# Tuning a minibinder against a bifunctional nuclease family protein

The target is a bifunctional nuclease family protein from Candidatus Thermoplasmatota, possibly a single domain of it.

Target sequence: MNEEKEFVRMEIYPGYYGDESFSEIILVGEDMVLPIYVTRWQAESIMNGLEGNAPSRPMTHDIFIKAINLMGGSIKKVVIDELHGGVFMAKMYIEHYRNKKAEEIVMDARPSDCIALAAREGCPIYVAREVLMEAGKDKEGMGIKDF

Starting binder, 94 residues: MSDAEKFLEIVREVLEDLKEFIEELEEKGLSESPVYKAAKAILKKGNNLVEKLIEMDEDDDADEDEIEEILEETWKTAMQARRAASRGRQALRR

Modelled complex:
Amino acid sequence: MNEEKEFVRMEIYPGYYGDESFSEIILVGEDMVLPIYVTRWQAESIMNGLEGNAPSRPMTHDIFIKAINLMGGSIKKVVIDELHGGVFMAKMYIEHYRNKKAEEIVMDARPSDCIALAAREGCPIYVAREVLMEAGKDKEGMGIKDF
Amino acid sequence: MSDAEKFLEIVREVLEDLKEFIEELEEKGLSESPVYKAAKAILKKGNNLVEKLIEMDEDDDADEDEIEEILEETWKTAMQARRAASRGRQALRR
Repeated sequence: MNEEKEFVRMEIYPGYYGDESFSEIILVGEDMVLPIYVTRWQAESIMNGLEGNAPSRPMTHDIFIKAINLMGGSIKKVVIDELHGGVFMAKMYIEHYRNKKAEEIVMDARPSDCIALAAREGCPIYVAREVLMEAGKDKEGMGIKDF
Repeated sequence: MSDAEKFLEIVREVLEDLKEFIEELEEKGLSESPVYKAAKAILKKGNNLVEKLIEMDEDDDADEDEIEEILEETWKTAMQARRAASRGRQALRR
């Protein structure tokens, strides 16, 4: 049997930690978490999407979702599938209808953008188990045992 | 898989998932919610559009421009269904 990547469904933990330079957002699974370092603005966008806030002005991620939808697309899922040199690699999977054909587009994107878009779209976030095993942490050890 | 088969496979899968979400809401006693009402309307519209496509495929005289218009509306409705199910389940997990 060919070896295929195993993926774990993860959820966005509400809230983030850090300062004006760097912020930490947390993805939470059943028994492990994945901390991801992002800028303060990226963390704010993720939380706004998660909370469903209607901000006083549109954010870039809100405009992106609207643009995809207007062009006949929808984000099916996002994945964090590789960790290379300390950098997480992410992809978003978009299904769209164009030229009488239903197609899937797979786009490379920053994890922060994928997560911010997933927070808005409500689509699943998956993390490759090998990434989770390398960079994940025990959920209880992070003090998130009840989430 | 032909383009037509892939199109219908995706649309039917998305509509079936929305149907499952609707059933989940019913099991939780949420049949009065705005989310439930919106989901039901989307599912009904999607099912009607799929039936219309099947009728048009069987009609040798069907207008190609009308067929394309219905295909685009069917896809749009399916994508609305996906978002309704995805966002609805996300809200329930909170």

The site combines target strands carrying S74, K76, E95, Y97 and A102 with a helix and loop running from A118 to P124. The binder meets it mainly through its first and third helices. All structures and binding outcomes here come from computation, not measurement.

## Round 1: F7L

F7, in the binder's first helix, rests against the target's Y97 and A102. Can a smaller, nonaromatic leucine do the same job?

Prediction: Binding is reduced. L7 reaches Y97 but not A102, and the binder's I10 loses contact with target E95. The broader phenylalanine ring probably fills this space better.

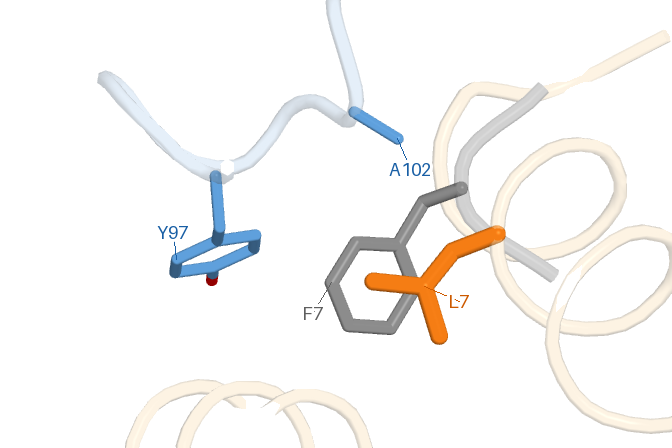
F7L beside target Y97 and A102, with the old side chain gray, the new one orange and target residues blue. Only one of the repeated predictions is pictured each time, with dashes for its possible hydrogen bonds; the text counts only contacts that most of the models share.

## Round 2: I10F

One turn along, the binder's I10 packs against target E95. What happens with a larger aromatic side chain?

Prediction: The swap is strongly deleterious. The model cannot place the binder reliably, so there are no new contacts to read. A rigid ring may not fit where isoleucine does.

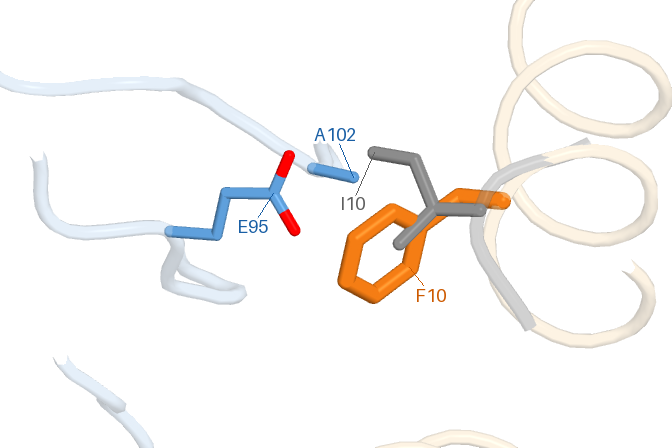
I10F laid onto the earlier design's pose, near target E95 and A102.

## Round 3: I10Y

Tyrosine carries a hydroxyl that could hydrogen-bond to target E95, which I10 only packs against. How does it fare?

Prediction: Binding is much weaker, again without a dependable placement. The shared result suggests that ring bulk is the obstacle, with or without a hydroxyl.

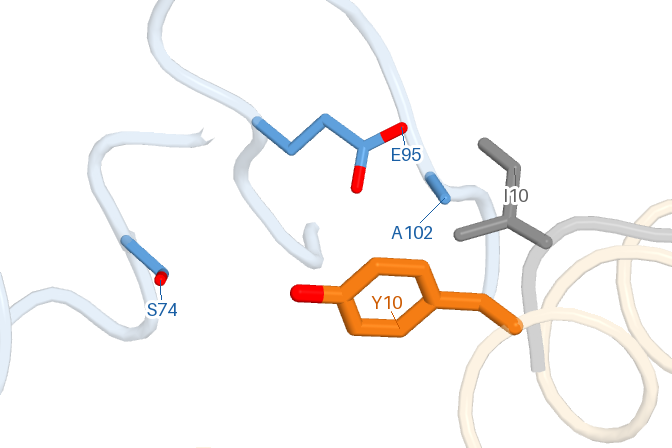
I10Y with target S74, E95 and A102.

## Round 4: E72Q

E72, in the binder's third helix, lies against target Y97. Glutamine has a similar shape but no charge. Does that matter?

Prediction: Binding is essentially unchanged. Q72 keeps the contact, and the binder's E68 also touches Y97. The negative charge seems dispensable, and the swap is not kept.

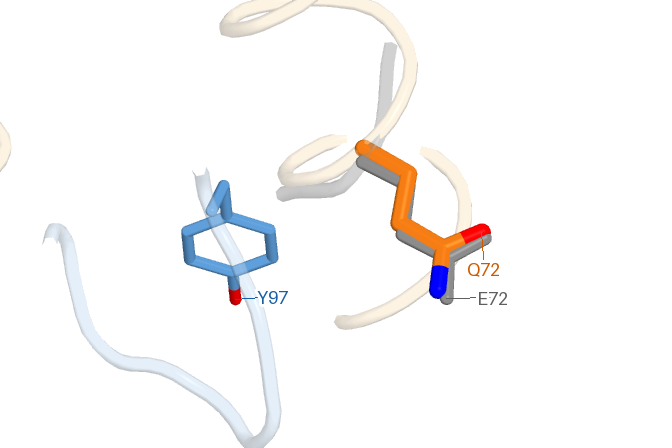
E72Q beside target Y97.

## Round 5: R87Y

The binder's R87 hydrogen-bonds to the backbone of target R120 and packs against R120 and E121. What does tyrosine do here?

Prediction: The swap weakens binding. Y87 only grazes R120, although the binder's S86 gains a hydrogen bond to the target's G122 backbone. Arginine's flexible reach and positive tip likely suit this helix end, with its acidic E121, better.

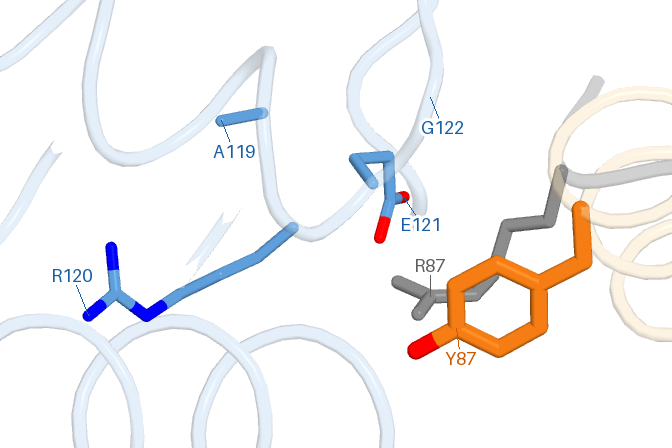
R87Y with target A119, R120, E121 and G122.

## Round 6: R82L

The binder's R82 lies along target K76 and forms a salt bridge with E95. Can a hydrophobic leucine stand in?

Prediction: The swap is highly unfavorable, and no trustworthy binding arrangement emerges. Leucine is shorter and cannot pair with E95, so the salt bridge is probably an important anchor.

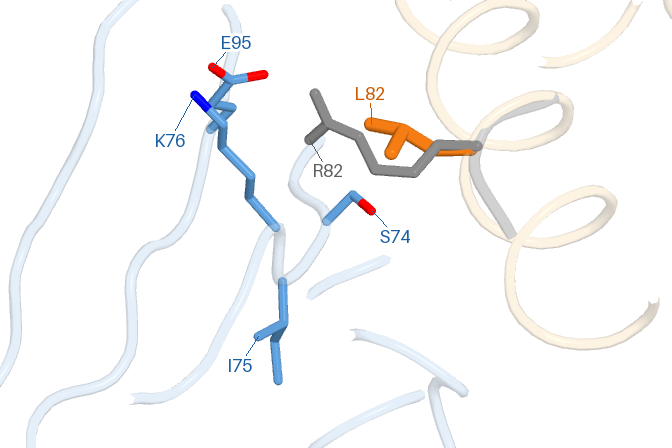
R82L laid onto the earlier design's pose, with target S74, I75, K76 and E95.

## Round 7: R83H

The binder's R83 hydrogen-bonds to target N69 and touches both N69 and E121. How does the shorter histidine compare?

Prediction: The swap is about neutral. H83 gives up N69 but hydrogen-bonds to E121, while the binder's R82 gains a hydrogen bond to target S74. These changes plausibly offset one another, and R83 stays.

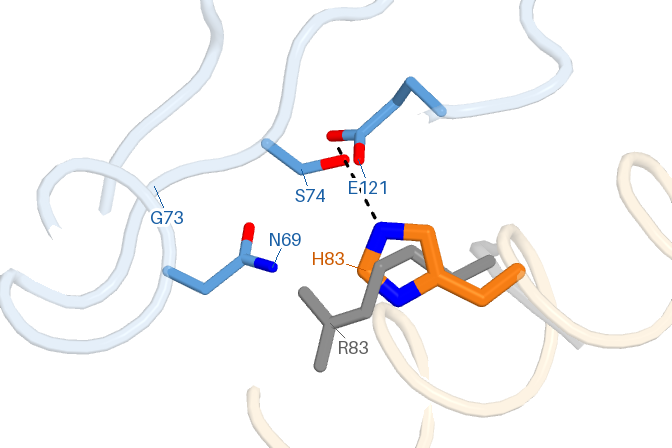
R83H among target N69, G73, S74 and E121.

## Round 8: S86D

The binder's S86 sits against G122 in a target loop. What follows from a somewhat larger, negatively charged aspartate?

Prediction: Binding is improved. D86 touches both G122 and C123, so a fuller fit against the loop may be the reason. No salt bridge appears. The best design so far now carries S86D.

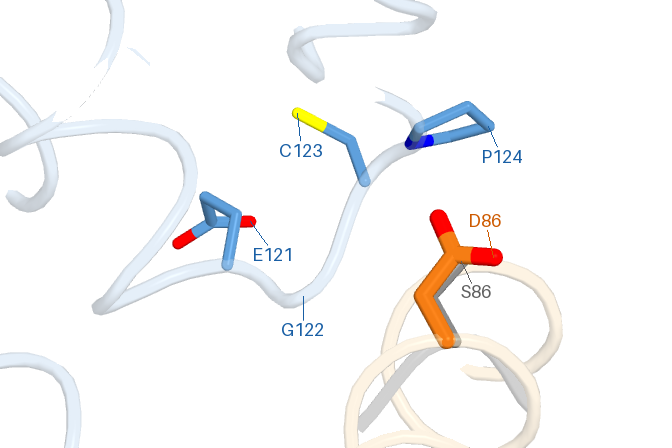
S86D beside target E121, G122, C123 and P124.

## Round 9: F7L

With D86 in place, the binder's F7 touches only target Y97. How does leucine do in this setting?

Prediction: Binding is weaker. L7 retains the Y97 contact. Elsewhere, binder R83 gains a hydrogen bond to the target's G73 backbone, and binder R94 loses one to the L50 backbone. As leucine falls short even with the same partner, the aromatic ring itself may matter.

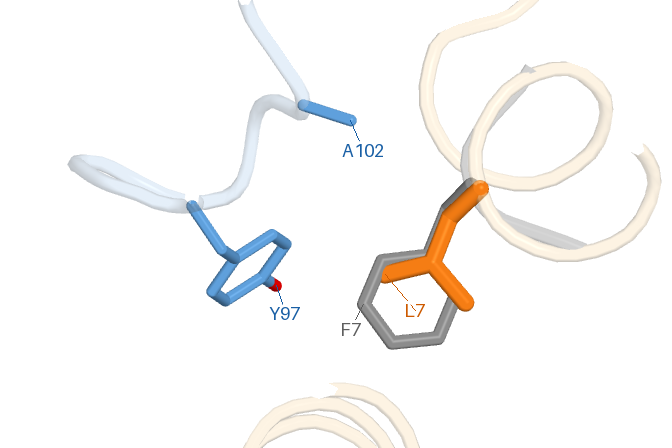
F7L in the D86 design, near target Y97 and A102.

## Round 10: E13R

E13, in the binder's first helix, has no lasting contact with the target. What does reversing its charge do?

Prediction: The swap strengthens binding. R13 forms a salt bridge with target E95, and binder R82 gains hydrogen bonds to the side chain and backbone of target S74. The attraction apparently outweighs the nearby positive charge of target K76. E13R is carried forward.

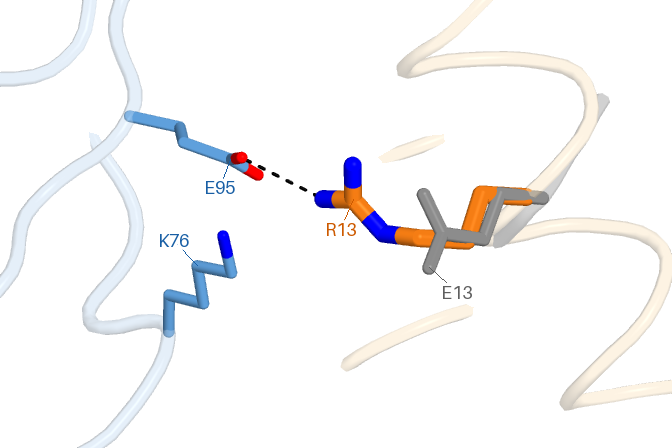
E13R with target K76 and E95.

## Round 11: R94L

The binder's terminal R94 no longer touches the target consistently. Does leucine make a difference?

Prediction: Binding is about the same. L94 finds no regular partner either. Binder R93 loses its salt bridge and packing with target E11, and R82 loses its bond to the S74 side chain, suggesting that these contacts contribute little. R94 is retained.

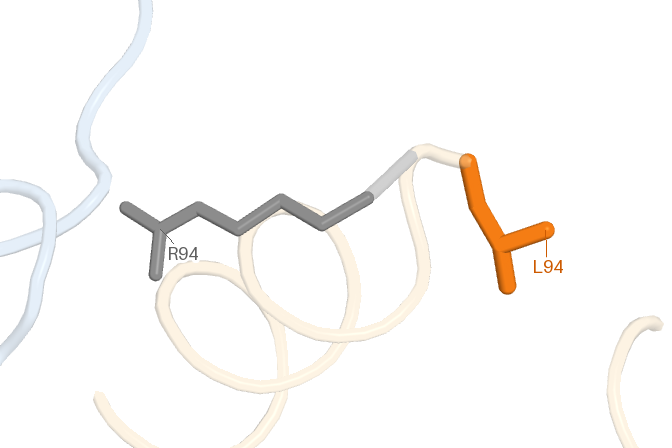
R94L, with the old binder laid onto the new pose and no target residue close enough to draw.

## Round 12: I10F

The binder's I10 still packs against target E95, now with R13 alongside. How does phenylalanine fare here?

Prediction: Binding is greatly reduced, and the binder cannot be positioned with confidence. The added salt bridge does not appear to make up for the ring's likely poor fit.

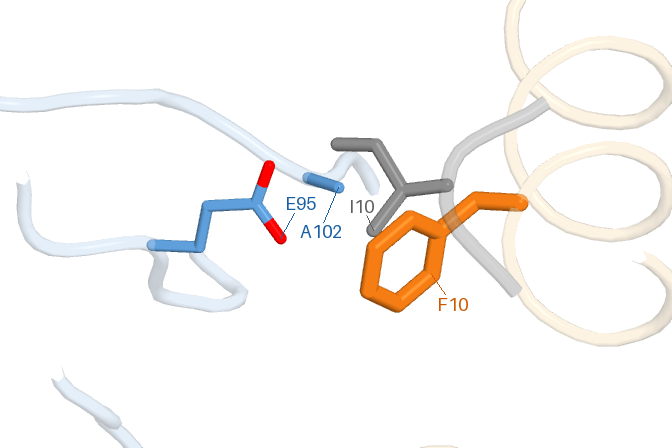
I10F in the R13 design, near target E95 and A102.

## Round 13: L71K

L71, in the binder's third helix, only brushes target Y97. What does a longer, charged lysine do?

Prediction: The swap is beneficial. K71 packs against Y97, as does binder E68, and binder K6 meets target A102. Lysine's flexible chain may reach the ring more easily, and its charge could interact favorably with the aromatic face. L71K joins the best design so far.

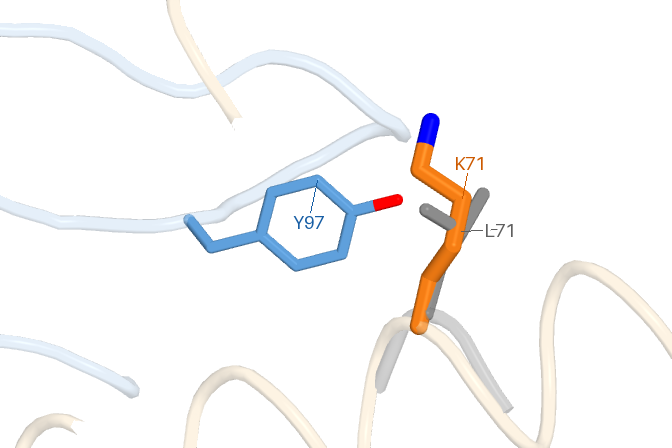
L71K beside target Y97.

## Round 14: R13K

The binder's R13 pairs with target E95, close to target K76. Is lysine, also positive, an equivalent?

Prediction: The swap is unfavorable. K13 makes no persistent target contact, and binder K6 loses A102. Charge alone seems insufficient, and arginine's longer reach and broad tip probably secure the salt bridge.

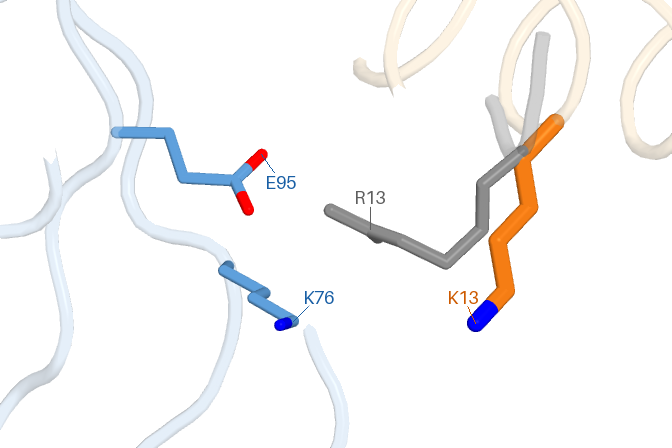
R13K with target K76 and E95.

## Round 15: I10F

The binder's I10 remains against target E95 in the design carrying K71. What does phenylalanine do now?

Prediction: Binding is far weaker. This time the binder can be placed, but F10 hardly meets E95. Binder K6 and F7 lose target A102, and R13 is no longer near K76, which suggests that the ring displaces the first helix. Binder R83 and R87 gain packing on target N69 and R120, respectively, without making up the loss.

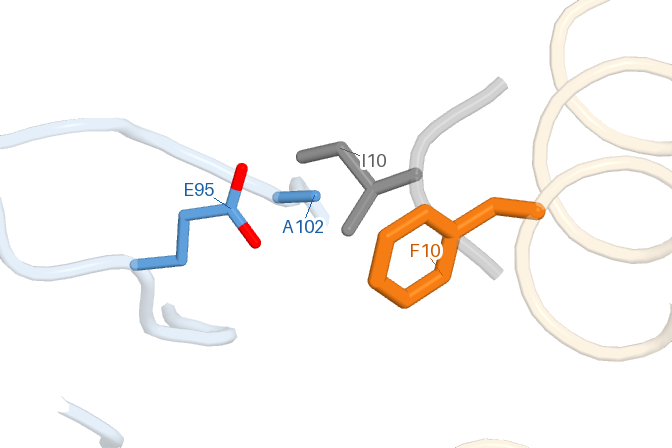
I10F in the K71 design, near target E95 and A102.

## The resulting design: E13R+L71K+S86D

The best design overall carries E13R+L71K+S86D. Its predicted binding is much stronger than the starting binder's, and its interface is modelled with confidence.

Final sequence: MSDAEKFLEIVRRVLEDLKEFIEELEEKGLSESPVYKAAKAILKKGNNLVEKLIEMDEDDDADEDEIEEIKEETWKTAMQARRAADRGRQALRR

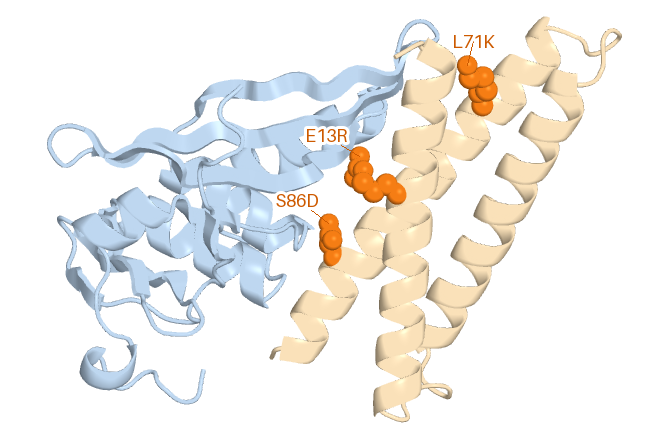
The whole final complex, with the target pale blue, the binder pale orange and side chains that differ from the start as orange spheres.

## What this target wants from a binder

Around target E95, the predictions favor arginines at binder positions 13 and 82 for salt bridges, and a compact isoleucine at 10. Against target Y97, they favor phenylalanine at 7 and lysine at 71. Along the target's R120 to C123 stretch, they favor aspartate at 86 and arginine at 87.

Binder W75 also contacts much of the site, including target G72, E95, H96, Y97 and A102, while binder M79 and Q90 meet S74 and the A119 backbone, respectively. None of these binder residues is varied, so their importance is inferred from structure alone. Positions 72, 83 and 94 each tolerate the swap tried.

The predictions argue most strongly against aromatic rings at 10 and leucine at 82. They also disfavor leucine at 7, lysine at 13 and tyrosine at 87.